# Fitting a minibinder to a putative pterin-4-alpha-carbinolamine dehydratase

A lone tryptophan marked one end of the binding site on the target, a putative pterin-4-alpha-carbinolamine dehydratase from Teredinibacter turnerae. It sat in a loop just beyond a beta strand, which ran beside a helix bearing both hydrophobic and acidic side chains. The structures and outcomes described here all came from computer prediction, and real binding may differ.

Target sequence: MPIEIPAAELATAHCEICGKGAQSLTAPEQAAMLKVLDGWRLESLPDTPAAFIKDFQFANFSDALNFVNELGVVAEQESHHPLLTLTWGRVTVSWWSHSIGSVHRNDAVMAAKTDAVYQQRFA

Starting binder, 91 residues: SRRAAEALAENLIEALRRKLIPDLEVVERREEGDTTRILLRGRRRGRERRVELESTLRPERRYIRIRARFYDPDRGKPGELDIIAYPFRDQ

Co-folded model of the target and the binder:
Amino acid sequence: MPIEIPAAELATAHCEICGKGAQSLTAPEQAAMLKVLDGWRLESLPDTPAAFIKDFQFANFSDALNFVNELGVVAEQESHHPLLTLTWGRVTVSWWSHSIGSVHRNDAVMAAKTDAVYQQRFA
Amino acid sequence: SRRAAEALAENLIEALRRKLIPDLEVVERREEGDTTRILLRGRRRGRERRVELESTLRPERRYIRIRARFYDPDRGKPGELDIIAYPFRDQ
């Protein structure tokens, strides 16, 4: 049975090593994560069949760039890195685990940390 | 433009220096066409860190792509941060 972990708890967790044998989130686990990760969606991308994706809005390009750079630091701290698409006033953040080609618990952790970065500095 | 691509890359380097790798220094910078490659080195927690940063201007698609590879001796594979920036407002 998948457990609904609060977003705040996910945001304080740390990413684990995710090798080729790591287990992707099952469909019920994906649904449980999406319930607690406000505004995130699961979509296919050209490089992966599944990713957690969310759009973040900003008043200008400079704020969007600052968010991208702050998230880049967090990503390197956790050794888990997103795809970031930055437009004027919007950043699209995509998390998935390249080693398994799908979403993993790490991706939910990083999604929650992404929200924390946004809320602390840019909301 | 080339200035915009350089600014995006320098902003990332500055954020990394301030928040993660304070000794981060540019070791090599090479420009080839619309691509700039920057090699950086620094230390974090007594360990050498290398960052390879590739900034590419895609004028026909009106975007800038920044790829950063992070080499950490405690990891087997480099991390890769991939940023696709569309700095031109879609009015």

In the starting model, the binder's strand 5 paired with the target's strand through backbone hydrogen bonds to L84 and L86. The binder's first helix lay along the target's helix, from F61 and L65 to E76. Each candidate was made by mutating the binder in its best form so far, called the working design, and was compared with that design.

## The paired strands and their surroundings

The first candidate carried E80→Y, in the loop before strand 5, where the glutamate only grazed target H81. For this mutation, predicted binding was lower, and it was dropped. The complex could not be modelled reliably. So faint a contact did not explain the loss, though a bulky ring may have suited the loop poorly.

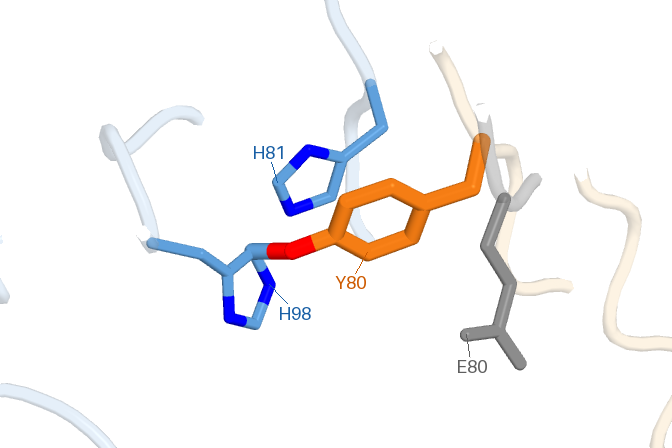
E80→Y near target H81 and H98, with the old side chain in gray, the new one in orange and target residues in blue. Throughout, dashed lines are the polar contacts of just the one model drawn; the discussion ignores those that don't recur across predictions.

Next came F70→L + Y86→L. Binder F70, on strand 4, rested against target E76 and H81, while binder Y86 lay over target T85 and T87 and bonded to the backbone of target L86. Modelled binding suffered badly, and no dependable arrangement emerged. Leucine lacks the broad, flat face of an aromatic ring, which may have mattered at either position.

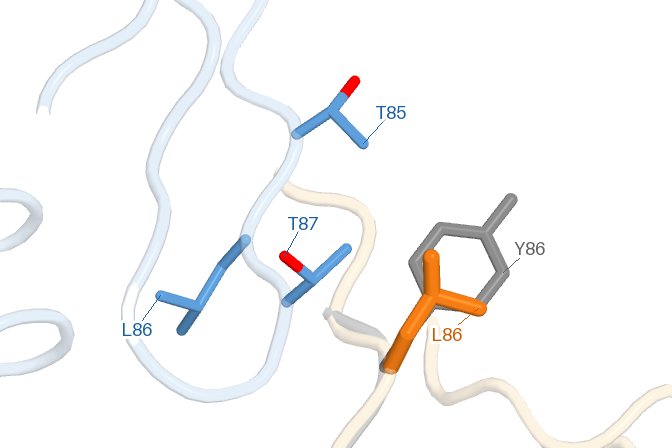
Y86→L with target T85, L86 and T87.

Y86→F + P87→M altered the same tyrosine and the following loop proline, which touched target F61. The computed verdict was neutral, and the working design stood. Binder F86 kept the tyrosine's contacts, suggesting that the hydroxyl was dispensable. Binder M87 found no lasting partner, and binder N11 slipped away from target L65.

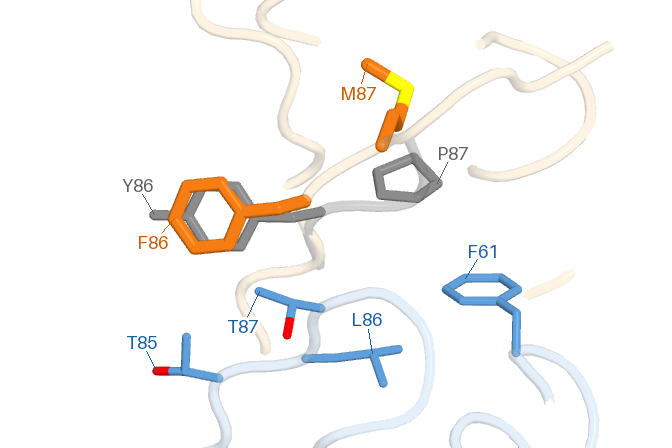
Y86→F + P87→M with target F61, T85, L86 and T87.

I84→S + Y86→L changed two positions on strand 5. Binder I84 leaned on target L83 and bonded to the backbone of target L84 and L86, and binder Y86 covered target T85 and T87. Predicted binding was lower, with the binder's placement uncertain. Both replacements could still form backbone bonds, but serine offers little hydrophobic surface and favors strands less than isoleucine, and the ring was again missing. The two effects could not be separated.

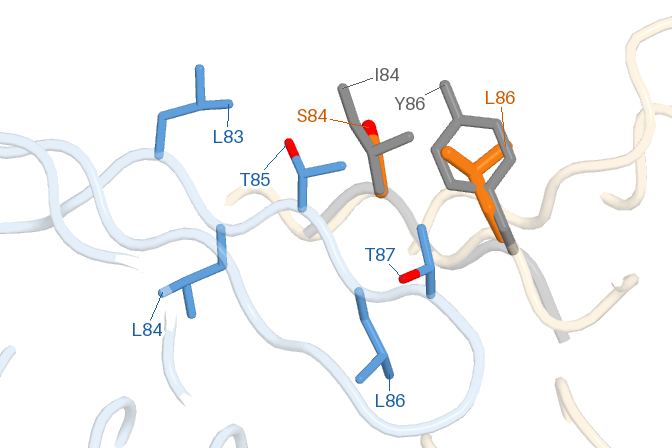
I84→S + Y86→L with the target strand from L83 to T87.

## Contacts on either side of the strand

In L8→I + R75→P, the binder's helix residue L8 touched target F61 and L65. Its loop residue R75 formed a salt bridge with target E76 and both touched and hydrogen-bonded to target S79. Modelled binding improved, and this candidate became the working design.

Binder I8 now touched only target L65, and binder P75 had no steady partner. However, binder L81 gained a contact with target L84, and binder D82 added a backbone bond to target P82. A better-seated strand may have outweighed the lost polar contacts, though neither mutation could be credited alone.

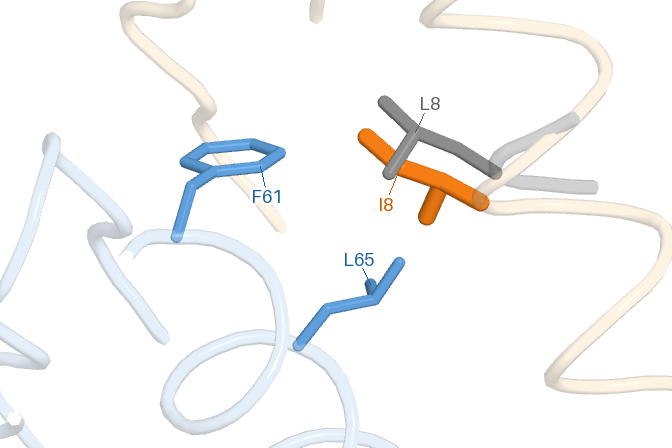
L8→I with target F61 and L65.

L12→P + R89→H replaced a helix leucine that brushed target N69 and a loop arginine that lay against target W88. The computed verdict was a large loss, without a trustworthy model of the complex. Proline cannot donate the backbone hydrogen bond that a helix needs, so it was a plausible culprit, but the shorter histidine may also have contributed.

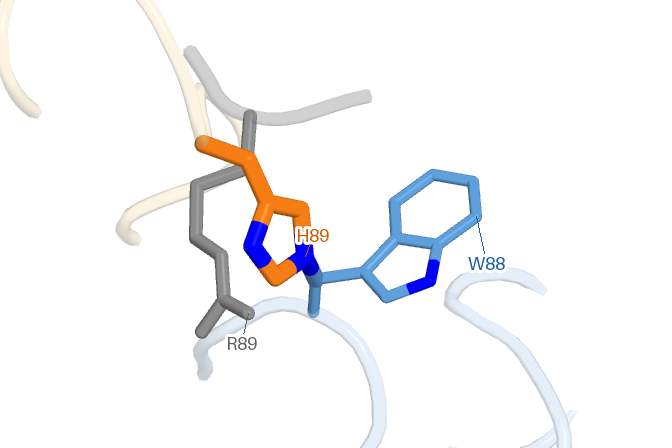
R89→H with target W88.

The next candidate was L81→Q + P87→I. Binder L81, on strand 5, nestled against target P82 and L84, while binder P87 by now hardly reached target F61. Predicted binding was much lower, and the binder had no well-defined position. A polar amide would be costly to bury among those nonpolar side chains, although the loss of the loop proline could not be ruled out as a cause.

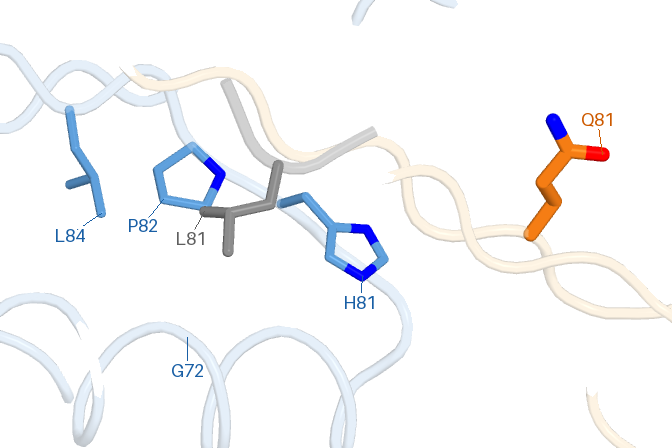
L81→Q, laid onto the earlier design's pose, with target G72, H81, P82 and L84.

L81→M + Y86→F made milder changes to the leucine beside target P82 and L84 and the tyrosine over target T85 and T87. Modelled binding suffered. Binder M81 kept the leucine's partners and also reached target G72 and H81, binder F86 preserved its predecessor's contacts, and binder A15 met target N69. These contacts did not explain the decline. Because Y86→F had appeared in a neutral pair, suspicion fell tentatively on the more flexible methionine.

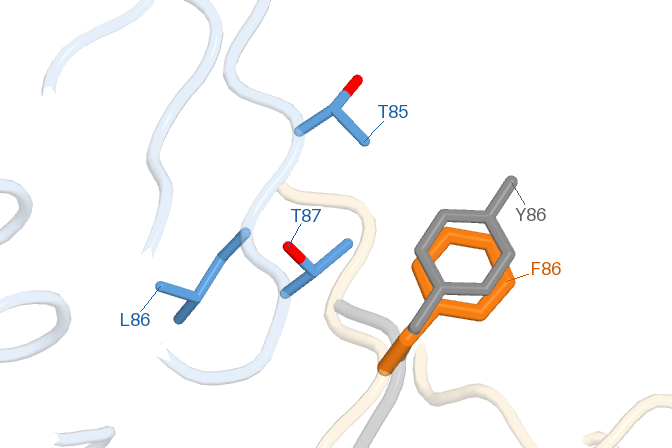
Y86→F with target T85, L86 and T87.

## Around the target's histidine and glutamates

F70→G, made alone, removed the strand 4 ring that rested on target E76 and H81. The computed verdict was a heavy loss, and the complex could not be placed with confidence. Glycine probably left a gap at the interface, and its flexibility may also have weakened the binder's sheet.

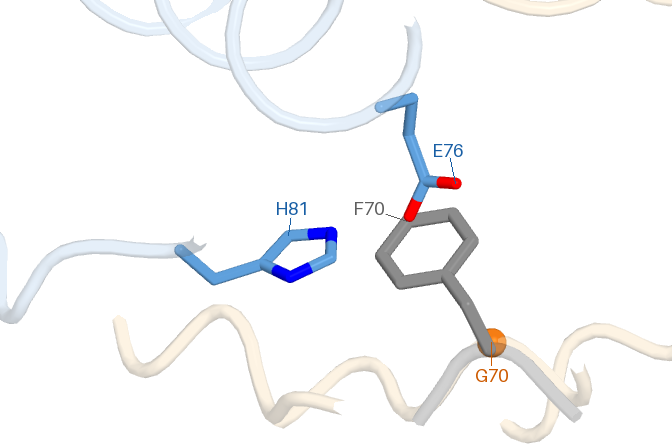
F70→G with target E76 and H81.

G79→L added a side chain to a loop position that had only skimmed target H81. For this candidate, predicted binding was much lower, again with no reliable structure. Glycine fits tight spaces and adopts backbone angles that other residues resist, so leucine may have crowded the target or distorted the loop.

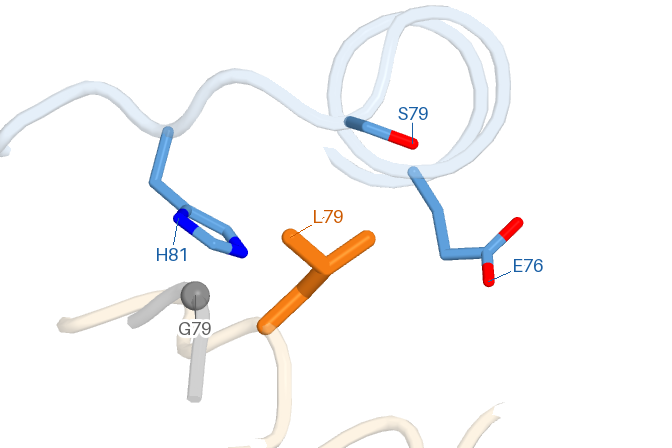
G79→L with target E76, S79 and H81.

R44→D reversed a charge on strand 2, where the arginine made glancing contact with target E76 and Q77. Modelled binding suffered, and the aspartate held no steady contact. Since charges act at a distance, a negative group near target E76 may have been unfavorable even without touching it.

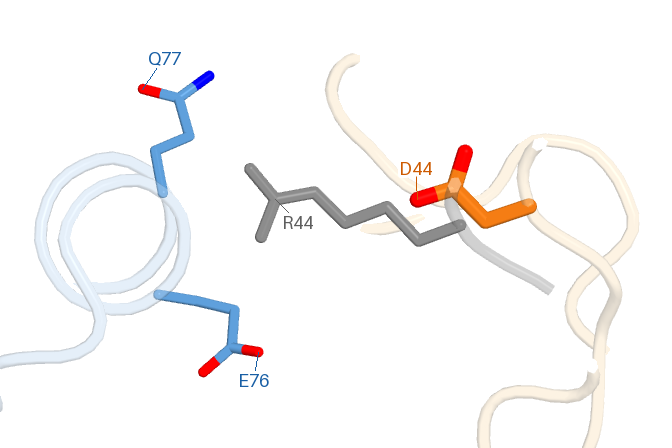
R44→D with target E76 and Q77.

R18→H replaced a helix arginine that formed a salt bridge with target E70. The computed verdict was neutral, so the arginine stayed. The histidine made no persistent contact, implying that the bridge had been worth little. Exposed ion pairs often are, because water competes for both partners.

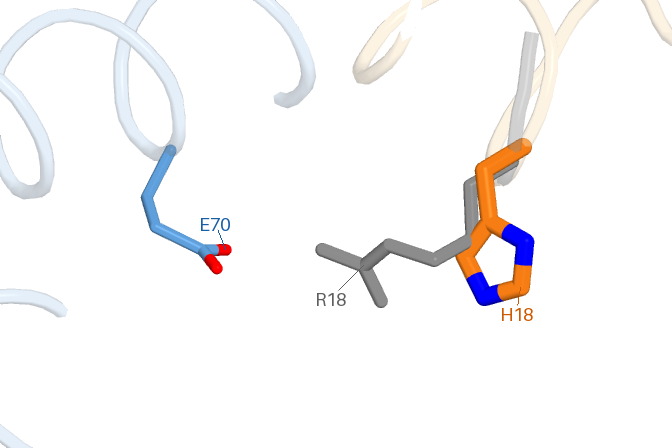
R18→H with target E70.

## Along the binder's first helix

N11→T changed a helix residue that was only loosely in touch with target L65 and N69. For this mutation, predicted binding was much higher, and the candidate became the working design.

Binder T11 settled against target L65 and hydrogen-bonded to target N69, with backbone as well as side-chain bonding. Farther away, binder L81 gained a contact with target G72. Threonine carries a methyl and a hydroxyl on one short branch, which probably suited a spot bordered by both a leucine and an amide.

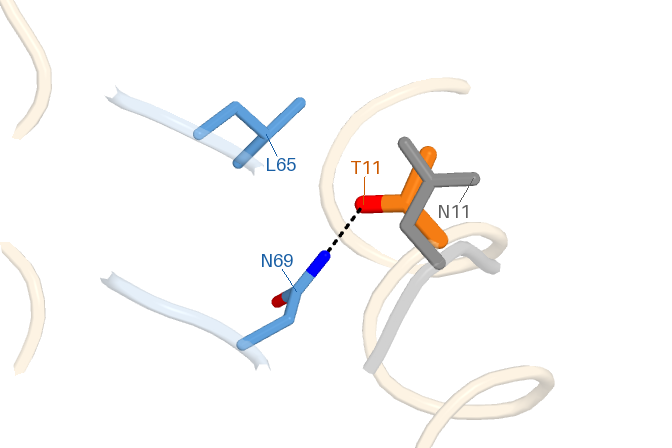
N11→T with target L65 and N69.

L12→E + L20→H replaced two helix leucines, the first now resting on target N69 and the second on target E76 and Q77. Modelled binding suffered severely, and no convincing complex formed. Although those partners were polar, the leucines may have covered their nonpolar portions or supported the binder's own core. Neither mutation was tested separately.

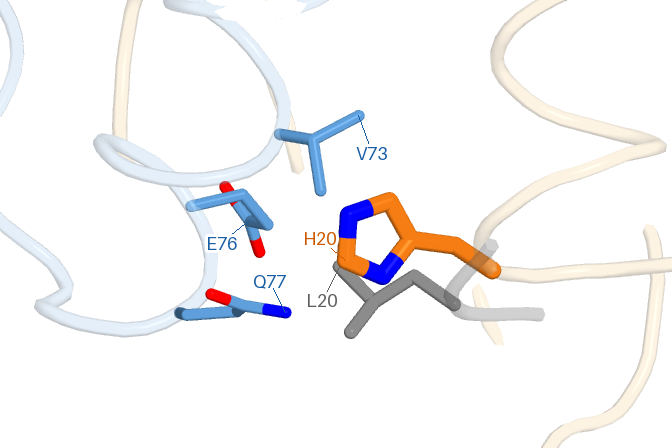
L20→H with target V73, E76 and Q77.

L12→F + R89→F put aromatic rings in place of the leucine on target N69 and the arginine on target W88. The computed verdict was a loss. Both rings kept those partners, and binder F12 also reached target G72. However, binder T11 parted from target L65 and binder L81 from target G72, so the added bulk may have displaced better contacts.

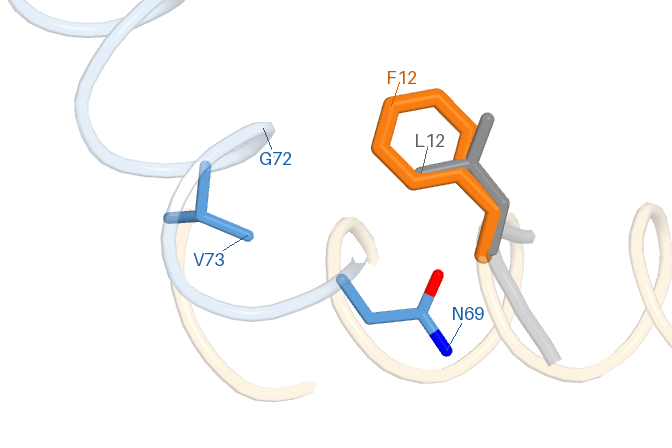
L12→F with target N69, G72 and V73.

T11→N + R89→P removed the threonine that engaged target L65 and N69, along with the arginine beside target W88. Predicted binding was much lower. Binder N11 still touched target L65 but made no hydrogen bonds to N69, while binder P89 stayed against the tryptophan. Binder I84 gained target T85, and binder L81 lost target G72. The earlier single mutation at position 11 suggested that giving up threonine accounted for much of the drop, leaving the proline's share unknown.

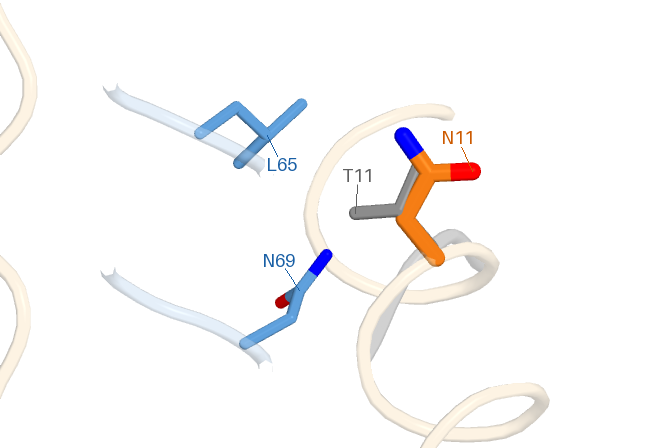
T11→N with target L65 and N69.

## The loop leading into strand 5

P75→R + E80→P restored the starting arginine at a position with no steady target contact and replaced the glutamate that brushed target H81 and P82. Modelled binding improved, and this candidate became the working design.

Binder R75 touched target S79 and hydrogen-bonded to the backbone of target E78, while binder P80 rested on target H98. Binder P78 and the backbone of binder G79 both engaged target H81, and binder L16 reached target V73. In exchange, binder R49 lost its salt bridge to target E76, and binder L81 left target L84. Proline's restricted backbone may have held the loop in a complementary shape, though the arginine could have shared the credit.

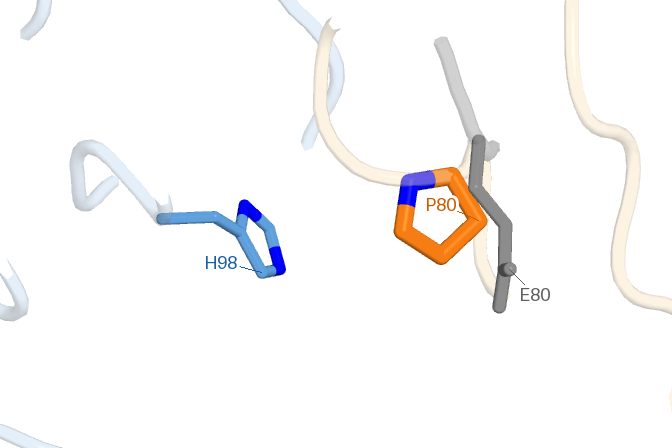
E80→P with target H98.

P80→F exchanged the proline on target H98 for an aromatic residue. The computed verdict was a loss. The phenylalanine merely skimmed target H81, and the contacts of binder L16, P78 and G79 disappeared, although binder R49 regained target E76. With binder R75 unchanged, this suggested that the loop's fit depended on the proline.

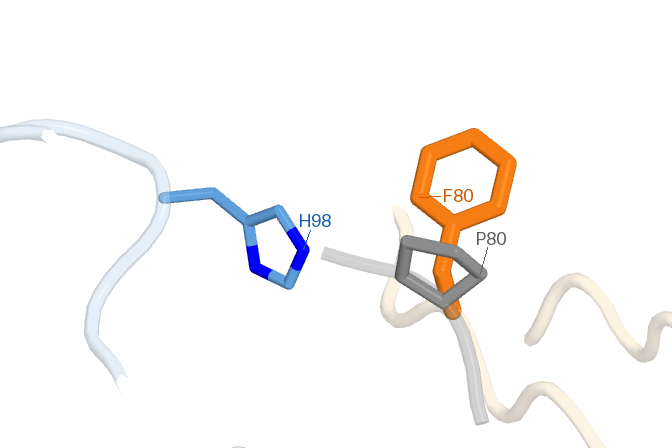
P80→F with target H98.

P80→Y replaced the same proline, again starting from its contact with target H98. Predicted binding was lower. The tyrosine scarcely reached target H81, and binder L16, P78 and G79 let go as before, despite a salt bridge between binder R75 and target E76. Together with E80→Y, this suggested that a large aromatic ring was a poor fit at this position.

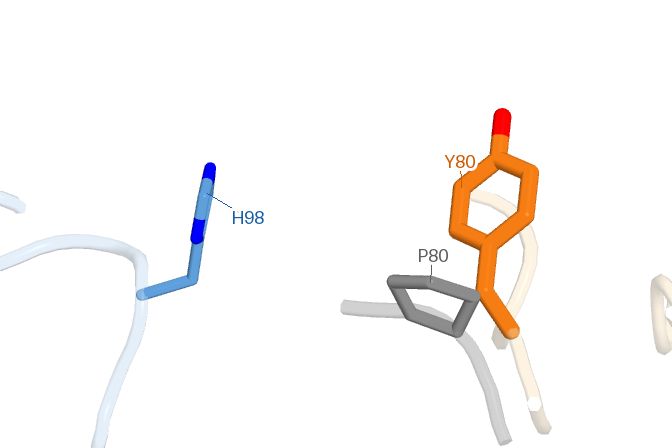
P80→Y with target H98.

## What the target wanted from a binder

The best design overall was the one produced by P75→R + E80→P. It differed from the start by L8→I + N11→T + E80→P, had a confidently modelled interface, and was predicted to bind far better.

Final binder: SRRAAEAIAETLIEALRRKLIPDLEVVERREEGDTTRILLRGRRRGRERRVELESTLRPERRYIRIRARFYDPDRGKPGPLDIIAYPFRDQ

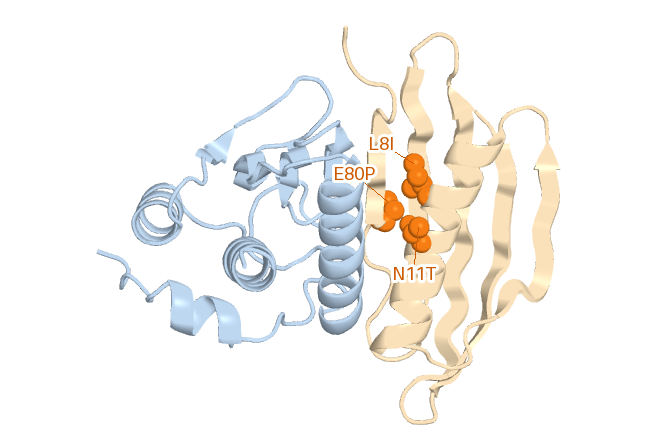
The final complex, with the target in pale blue, the binder in pale orange and the side chains that differ from the start as orange spheres.

The predictions favored a binder strand paired with the target's backbone at P82, L84 and L86. The binder's side chains there were mostly hydrophobic: L81 by target G72, H81 and P82, I83 on target V68 and L84, I84 on target L83, and an aromatic ring at 86 over target T85 and T87.

On the binder's helix, the clearest predicted preference was for T11, a small hydrogen-bonding residue facing target N69. Around it, binder I8 covered target F61 and L65, L16 met target V73, K19 paired with target E70, and L20 lay on target E76 and Q77. Near target H81 and H98, the models favored the binder's F70 ring and a loop containing G79 and P80. At the other end, binder P87 and R89 met target W88, though no single mutation tested their value.

The predictions argued against bulky residues at binder positions 79 and 80, glycine at 70, and a negative charge at 44. Less certainly, because the mutations came in pairs, they disfavored leucine at 86, polar replacements for the hydrophobic contacts, and proline within the helix. Individual salt bridges seemed expendable, and added contacts did not ensure stronger predicted binding.